# Nanobody substitutions along a strand and helix of RsfB

A glutamate projects from a helix beside a row of small hydrophobic side chains on RsfB, the anti-sigma-F factor antagonist of Mycobacterium tuberculosis. That helix and a neighbouring strand form the target site for a 117-residue nanobody. No binder here has been made or tested; all structures and outcomes are computed.

Target sequence: MSAPDSITVTVADHNGVAVLSIGGEIDLITAAALEEAIGEVVADNPTALVIDLSAVEFLGSVGLKILAATSEKIGQSVKFGVVARGSVTRRPIHLMGLDKTFRLFSTLHDALTGVRGGRIDR

Starting binder: QLQLVESGGGLVQAGGSMRLSCAASGFSSDYAMGWHRQAPGKQRELVAKIRGGSIYYDDSVKGRFTISRDNTKNTVYLQMNSLKVEDTAVYYCAAERYGPSITIRYWGQGTQVTVSS

The predicted pose of the binder on its target:
């Protein structure tokens, strides 16, 4: 269904945690639509937010900026986690030092556990 | 606030009927609405979808299930007739919006349908 320069965003509630799962390529073409989707989810005032990048095929610098901005926007009172694994997503996040900005998890299960029970580590 | 809440599931004997409802708060008419189901150990699969005037049904339910939409109540229904044991699953309401560079899909939490022989 999707064109080469498109993303799929799936939103689900997991016992008060908003999970935003992204598939496809995050780049300059898709960035604005992704920011709008994140904004819609954040505006619903979730108790925690998880962005799941497991199906992301490319994570450009604009995507890294969006993740950082999302962390700043939701502040300290809303738990925030990112699911990322492998060289497409986790490595760029580490190289940019963003693992010091928000929590990284390897699986959705770990992220859901972490944002419900843990303190936000800086 | 964008919210999908399913109701109407339960236990029913084979050959029986059941109607599922999905309260779709905040979803405008340009969202495609659908029902998916997930049986134990299987992948979630599309059952029926309504987008504008177009309706889709999976071959396994065609003629037995009817999807409908009441825009005045922001509610989507799935009327399930002639139920079979293989229809047993968790049924999820979905809302989808399509843009030039994005597809956004929202899931409800699901409602269990169990069809006994």
């Amino acid at each position: 269904m999707s064109a080469p320069d498109s993303i799929t965003v799936t939103v689900a509630d997991h016992n008060g945690v908003a999970v935003l799962s992204i598939g496809g390529e995050i780049d300059l073409i898709t960035a604005a639509a992704l920011e709008e989707a994140i904004g819609e989810v954040v505006a619903d005032n979730p108790t925690a937010l998880v962005i799941d990048l497991s199906a992301v095929e490319f994570l450009g610098s604009v995507g890294l900026k969006i993740l950082a901005a999302t962390s700043e926007k939701i502040g300290q009172s809303v738990k925030f986690g990112v699911v990322a694994r492998g060289s497409v997503t986790r490595r760029p996040i580490h190289l940019m030092g963003l693992d010091k900005t928000f929590r990284l998890f390897s699986t959705l299960h770990d992220a859901l556990t972490g944002v419900r029970g843990g303190r936000i580590d800086r | 606030q964008l919210q999908l809440v399913e109701s109407g599931g339960g236990l029913v004997q084979a050959g029986g009927s059941m109607r599922l409802s999905c309260a779709a708060s905040g979803f405008s008419s340009d969202y495609a609405m659908g029902w998916h189901r997930q049986a134990p150990g299987k992948q979630r699969e599309l059952v029926a979808k309504i987008r504008g005037g177009s309706i889709y049904y999976d071959d396994s339910v065609k003629g037995r299930f009817t999807i409908s939409r009441d825009n005045t109540k922001n509610t989507v229904y799935l009327q399930m007739n002639s139920l079979k044991v293989e229809d047993t699953a968790v049924y999820y309401c979905a809302a989808e919006r399509y843009g030039p560079s994005i597809t956004i899909r929202y899931w409800g939490q699901g409602t269990q349908v169990t069809v006994s022989s």

Numbering is sequential along each chain and follows no antibody scheme. The binder's third loop, CDR3, pairs with the target strand: S101, T103, R105 and the adjoining framework residue W107 form backbone hydrogen bonds with target I7, V9 and V11. The glutamate, target E40, meets binder R97 and Y106. Each trial makes one substitution in the incumbent, the best design so far, and is compared with it.

## 1. I102F

For the I102F variant, predicted binding is about the same, so isoleucine stays. Binder I102, in CDR3, lies against target I7, V9 and A33, whereas phenylalanine keeps only A33. Other contacts shift too, with binder R97 moving its salt bridge from target E40 to E36, and the gains may offset the losses.

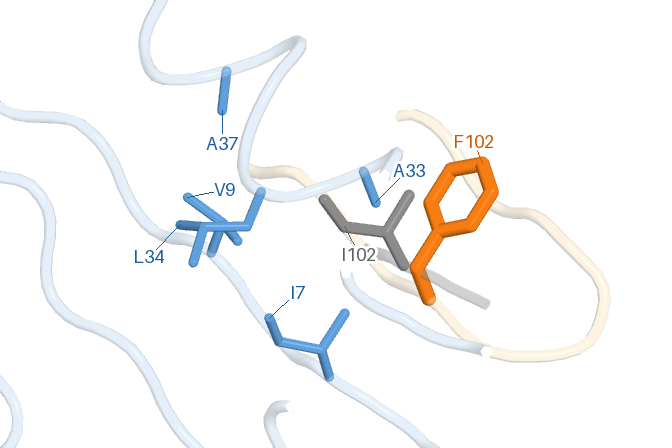
I102F, with the old side chain in gray, the new in orange, and target I7, V9, A33, L34 and A37 in blue. Throughout, dashed lines are the polar contacts of just the one model drawn; the text counts only contacts that most of the models share.

## 2. I104V

With I104V, the binder is predicted to hold the target more tightly and becomes the incumbent. Isoleucine at this CDR3 position rests on target A37, while valine only grazes V9 and A37. The shorter side chain may let the loop settle more comfortably against the target.

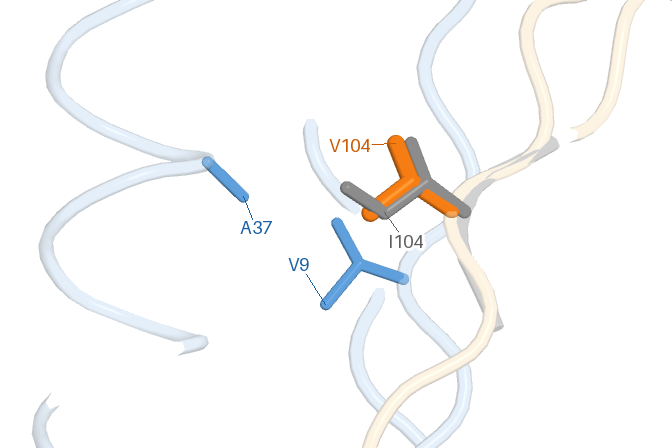
I104V beside target V9 and A37.

## 3. S101V

Bottom line on S101V: improved predicted binding, and the substitution carries forward. Both CDR3 residues pair with the backbone of target I7 and lean on T30, so the contacts do not explain the gain. Valine branches at its beta carbon, which plausibly favors the extended backbone needed for strand pairing.

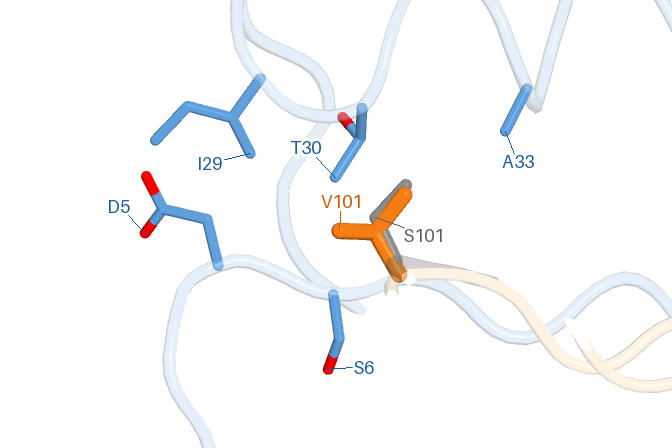
S101V near target D5, S6, I29, T30 and A33.

## 4. V101M

The V101M variant has a weaker predicted interface, and valine remains. Methionine keeps the contacts with target I7 and T30 and also reaches D5 and I29. That extra reach may not repay the cost of ordering a long, flexible side chain.

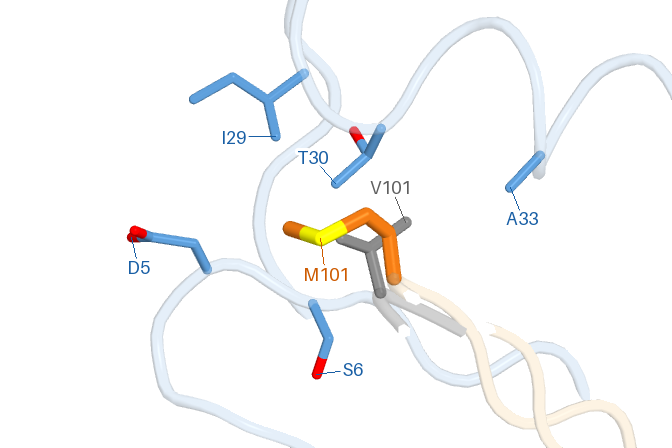
V101M near target D5, I29 and T30.

## 5. R97V

With R97V, the modelled binder holds the target far less tightly, so arginine stays. This CDR3 residue forms a salt bridge with target E40, while valine finds no lasting partner. The incumbent also engages E40 through L2 packing and hydrogen bonds from Y31 and Y106, all of which disappear.

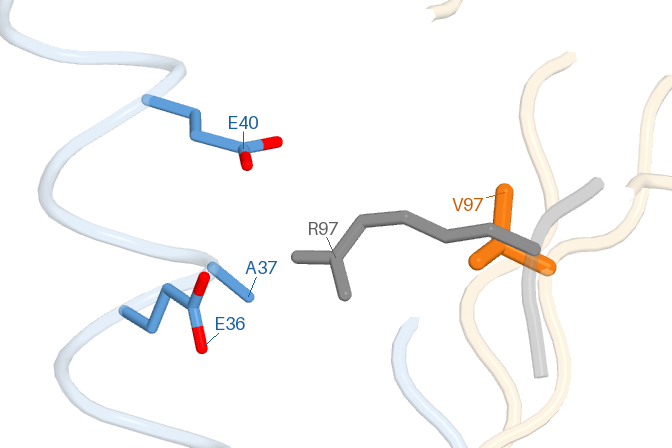
R97V opposite target E36, A37 and E40.

## 6. Y106N

Y106N gives much poorer predicted binding and is dropped. The CDR3 tyrosine covers target V11 and E40 and hydrogen bonds to the latter; asparagine merely brushes V11. It is probably too short to span strand and helix. Binder Q1 and L2 also lose their helix contacts.

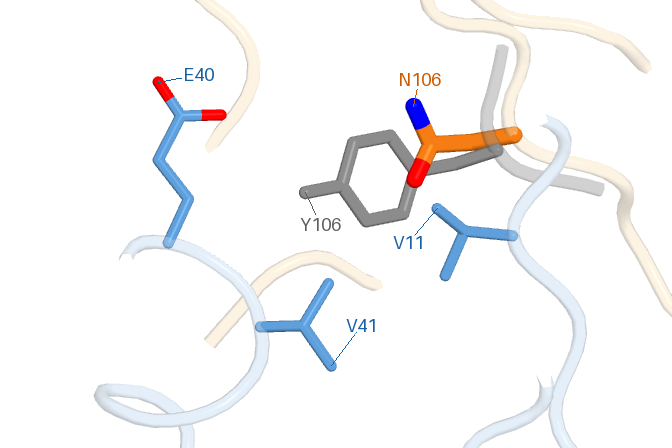
Y106N beside target V11, E40 and V41.

## 7. V104I

For the V104I variant, the computed interface is weaker, and valine is retained. In the incumbent, V104 sits against target V9; the restored isoleucine meets A37 instead, and binder Y106 stops packing against target E40. As in trial 2, the extra carbon seems to fit poorly.

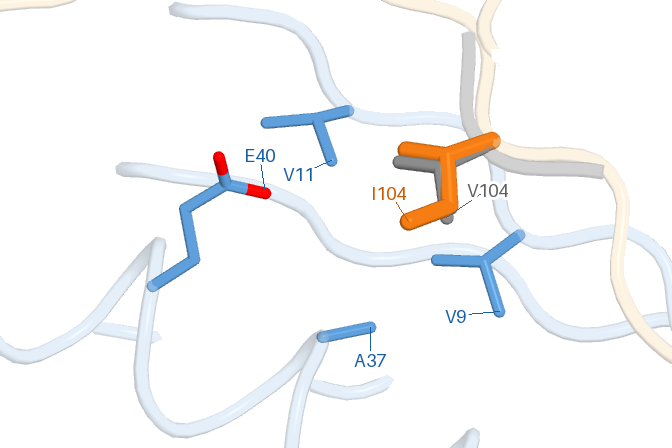
V104I among target V9, V11, A37 and E40.

## 8. R105M

With R105M, the binder is expected to bind about as tightly, leaving the incumbent unchanged. Methionine preserves this CDR3 position's backbone bonds to target V9 and V11, although binder Y106 loses its packing on E40. The positive charge at position 105 appears dispensable.

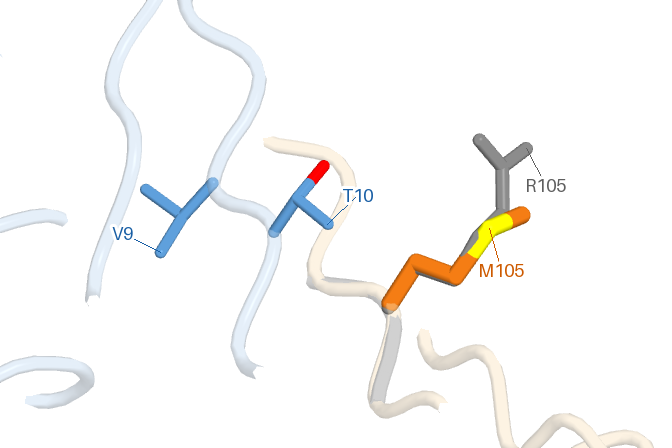
R105M alongside target V9 and T10.

## 9. V101G

Bottom line on V101G: poorer predicted binding, so valine stays. Glycine still pairs with target I7 but has no side chain to lay on T30, and binder Q1 and L2 lose contact with the helix. Lost packing and a more flexible backbone may both contribute.

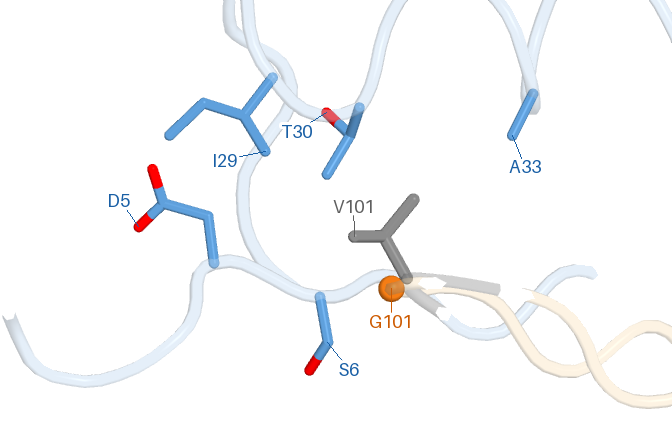
V101G near target I29, T30 and A33.

## 10. R97F

For the R97F variant, the predicted interface is far weaker, and the substitution is discarded. The salt bridge to target E40 gives way to no stable contact, and binder Q1 and L2 again let go of the helix. Bulk apparently cannot replace a charge that complements the glutamate.

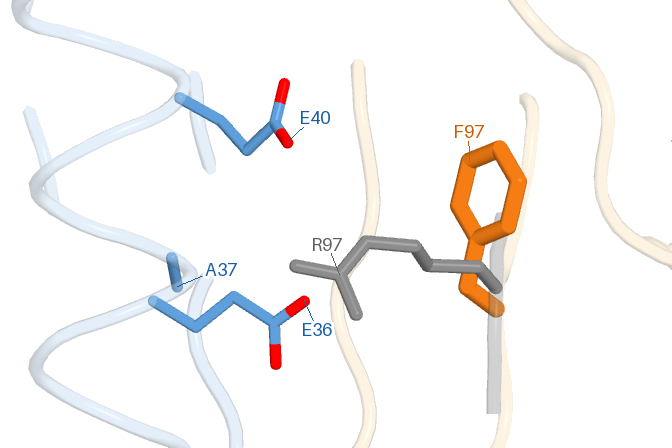
R97F facing target E36, A37 and E40.

## 11. V101T

With V101T, modelled binding is about as tight, and the incumbent stands. Threonine retains the backbone bond to target I7 and the packing on T30. It shares valine's branched shape but carries a hydroxyl, suggesting that shape matters more here than hydrophobicity.

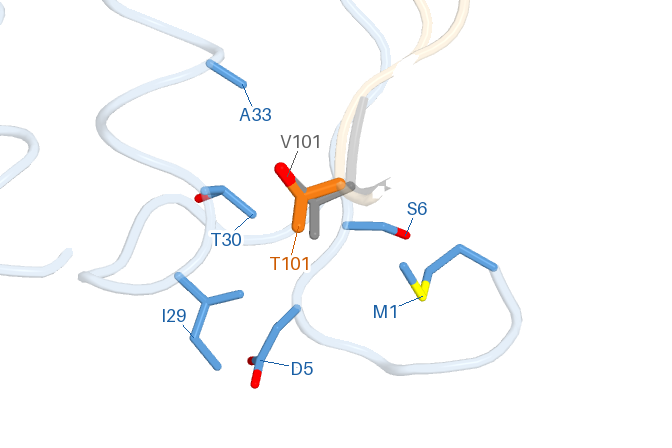
V101T near target M1, D5, I29 and T30.

## 12. R105Q

R105Q yields poorer predicted binding and is not kept. Glutamine maintains the backbone bonds to target V9 and V11 and adds a hydrogen bond to T10, while binder Q109 loses its bond to target D13. That loss is tolerated in trial 11, so the contacts leave this decline unexplained.

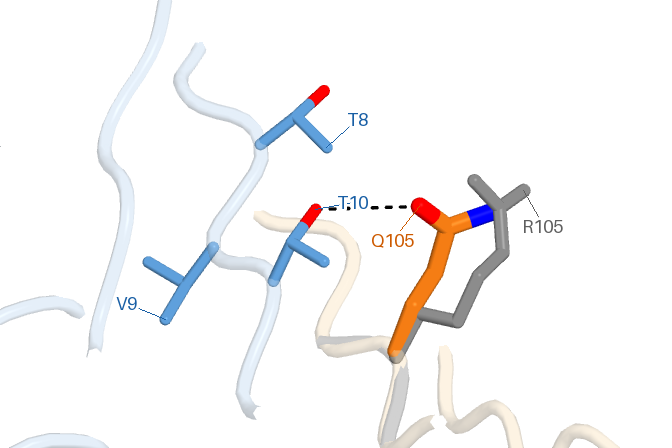
R105Q alongside target T8, V9 and T10.

## 13. R97Y

The R97Y variant is predicted to bind worse, so arginine remains. Despite its hydroxyl, tyrosine makes no persistent contact in place of the salt bridge, and binder L2, Y31 and Y106 lose interactions with target E40. The penalty is smaller than for valine or phenylalanine, for no clear reason.

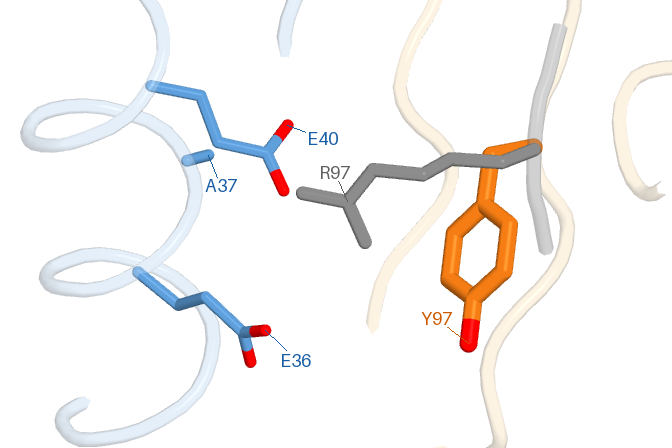
R97Y opposite target E36, A37 and E40.

## 14. Y31N

With Y31N, the binder is predicted to bind far less tightly, and tyrosine stays. Y31 reaches from the first loop, CDR1, to hydrogen bond with target E40, whereas the shorter asparagine makes no steady contact. Binder Y106 also loses its bond to E40 and L2 leaves the helix, suggesting that these contacts support one another.

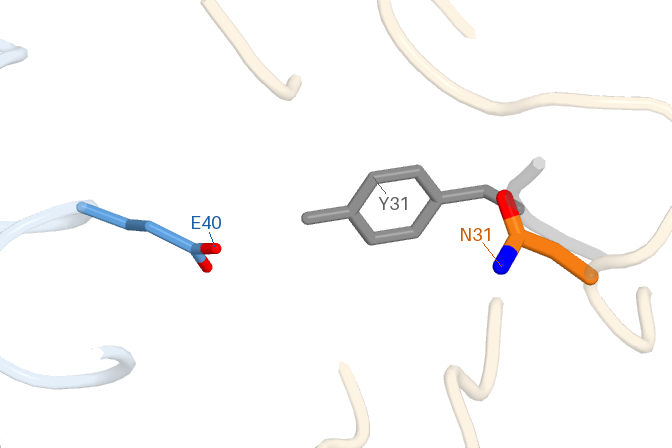
Y31N with target E40.

## 15. R97H

Bottom line on R97H: much poorer computed binding, and the incumbent holds. Histidine forms nothing lasting in place of the salt bridge to target E40, and binder Q1 and L2 lose their helix contacts. Shorter and mostly uncharged at neutral pH, it probably supplies neither arginine's reach nor its charge.

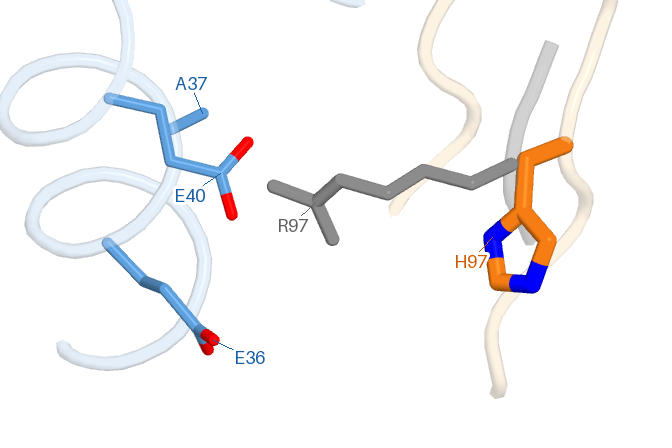
R97H facing target E36, A37 and E40.

## 16. M33L

For the M33L variant, the predicted interface is slightly stronger, making it the incumbent. Neither side chain at this binder CDR1 position touches the target consistently, so any benefit is presumably indirect, perhaps through packing within the nanobody.

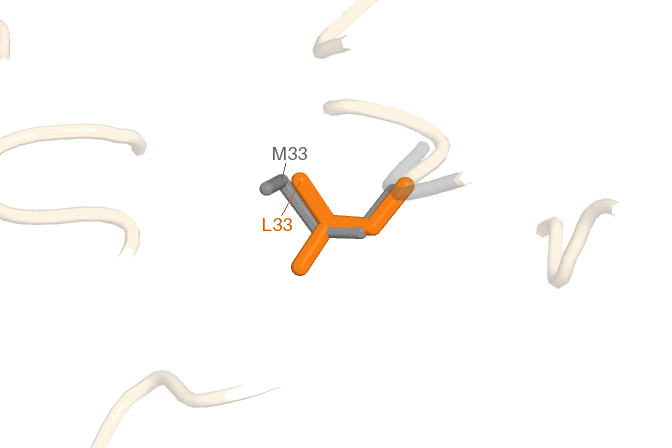
M33L in the binder, with no target residue close enough to draw.

## 17. V101S

With V101S, the modelled binder probably binds less tightly, and valine is kept. Serine preserves the contacts with target I7 and T30 and adds packing and a hydrogen bond at I29, but binder W107 comes off target A12. Though uncertain, the result agrees with a preference for beta branching.

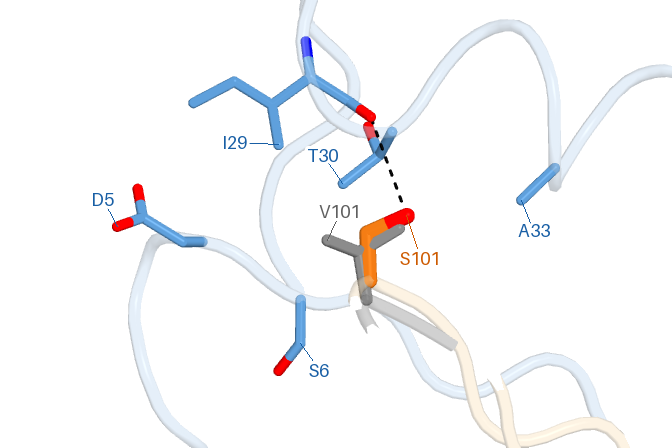
V101S near target I29, T30 and A33.

## 18. T103F

T103F leaves predicted binding essentially unaffected, so threonine stays. Phenylalanine keeps this CDR3 position's backbone bonds to target I7 and V9 and adds packing on T8. The position appears to contribute mainly through its backbone.

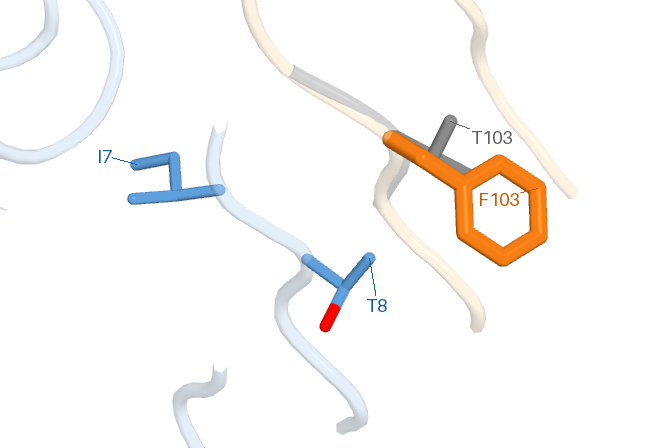
T103F alongside target I7 and T8.

## The final design and what the target favors

The best design carries S101V, I104V and M33L. It is predicted to bind far better than the starting nanobody, and its interface is modelled with confidence.

Final binder: QLQLVESGGGLVQAGGSMRLSCAASGFSSDYALGWHRQAPGKQRELVAKIRGGSIYYDDSVKGRFTISRDNTKNTVYLQMNSLKVEDTAVYYCAAERYGPVITVRYWGQGTQVTVSS

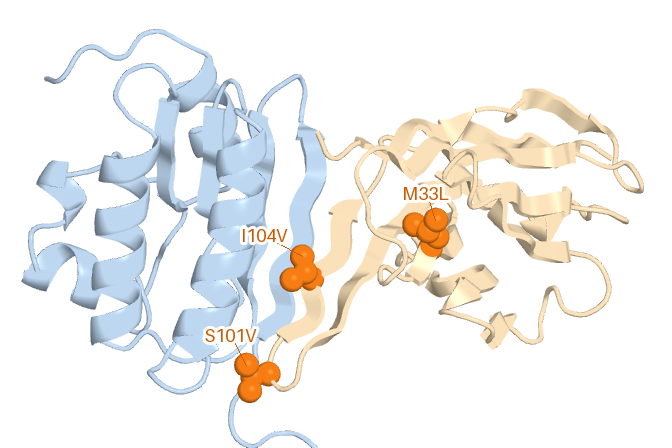
The final complex, with the target in pale blue, the binder in pale orange and the substituted side chains L33, V101 and V104 as orange spheres.

The predictions favor a binder that pairs with the target strand while surrounding target E40. Binder R97 supplies a long, positively charged partner for that glutamate, Y31 and Y106 supply hydrogen bonds, and L2 packs against it. Valine or aromatic residues at 97, and asparagine in place of either tyrosine, are best avoided.

Along the strand, binder positions 101, 103, 105 and 107 provide backbone hydrogen bonds, with hydrophobic packing from I102 and W107. Position 101 favors a compact, beta-branched valine or threonine over glycine, methionine or serine, and position 104 favors valine over isoleucine. Position 105 accepts arginine or methionine but fares worse with glutamine. Phenylalanine at 102 or 103 brings no predicted gain, so the models favor a close fit along this strand over added bulk.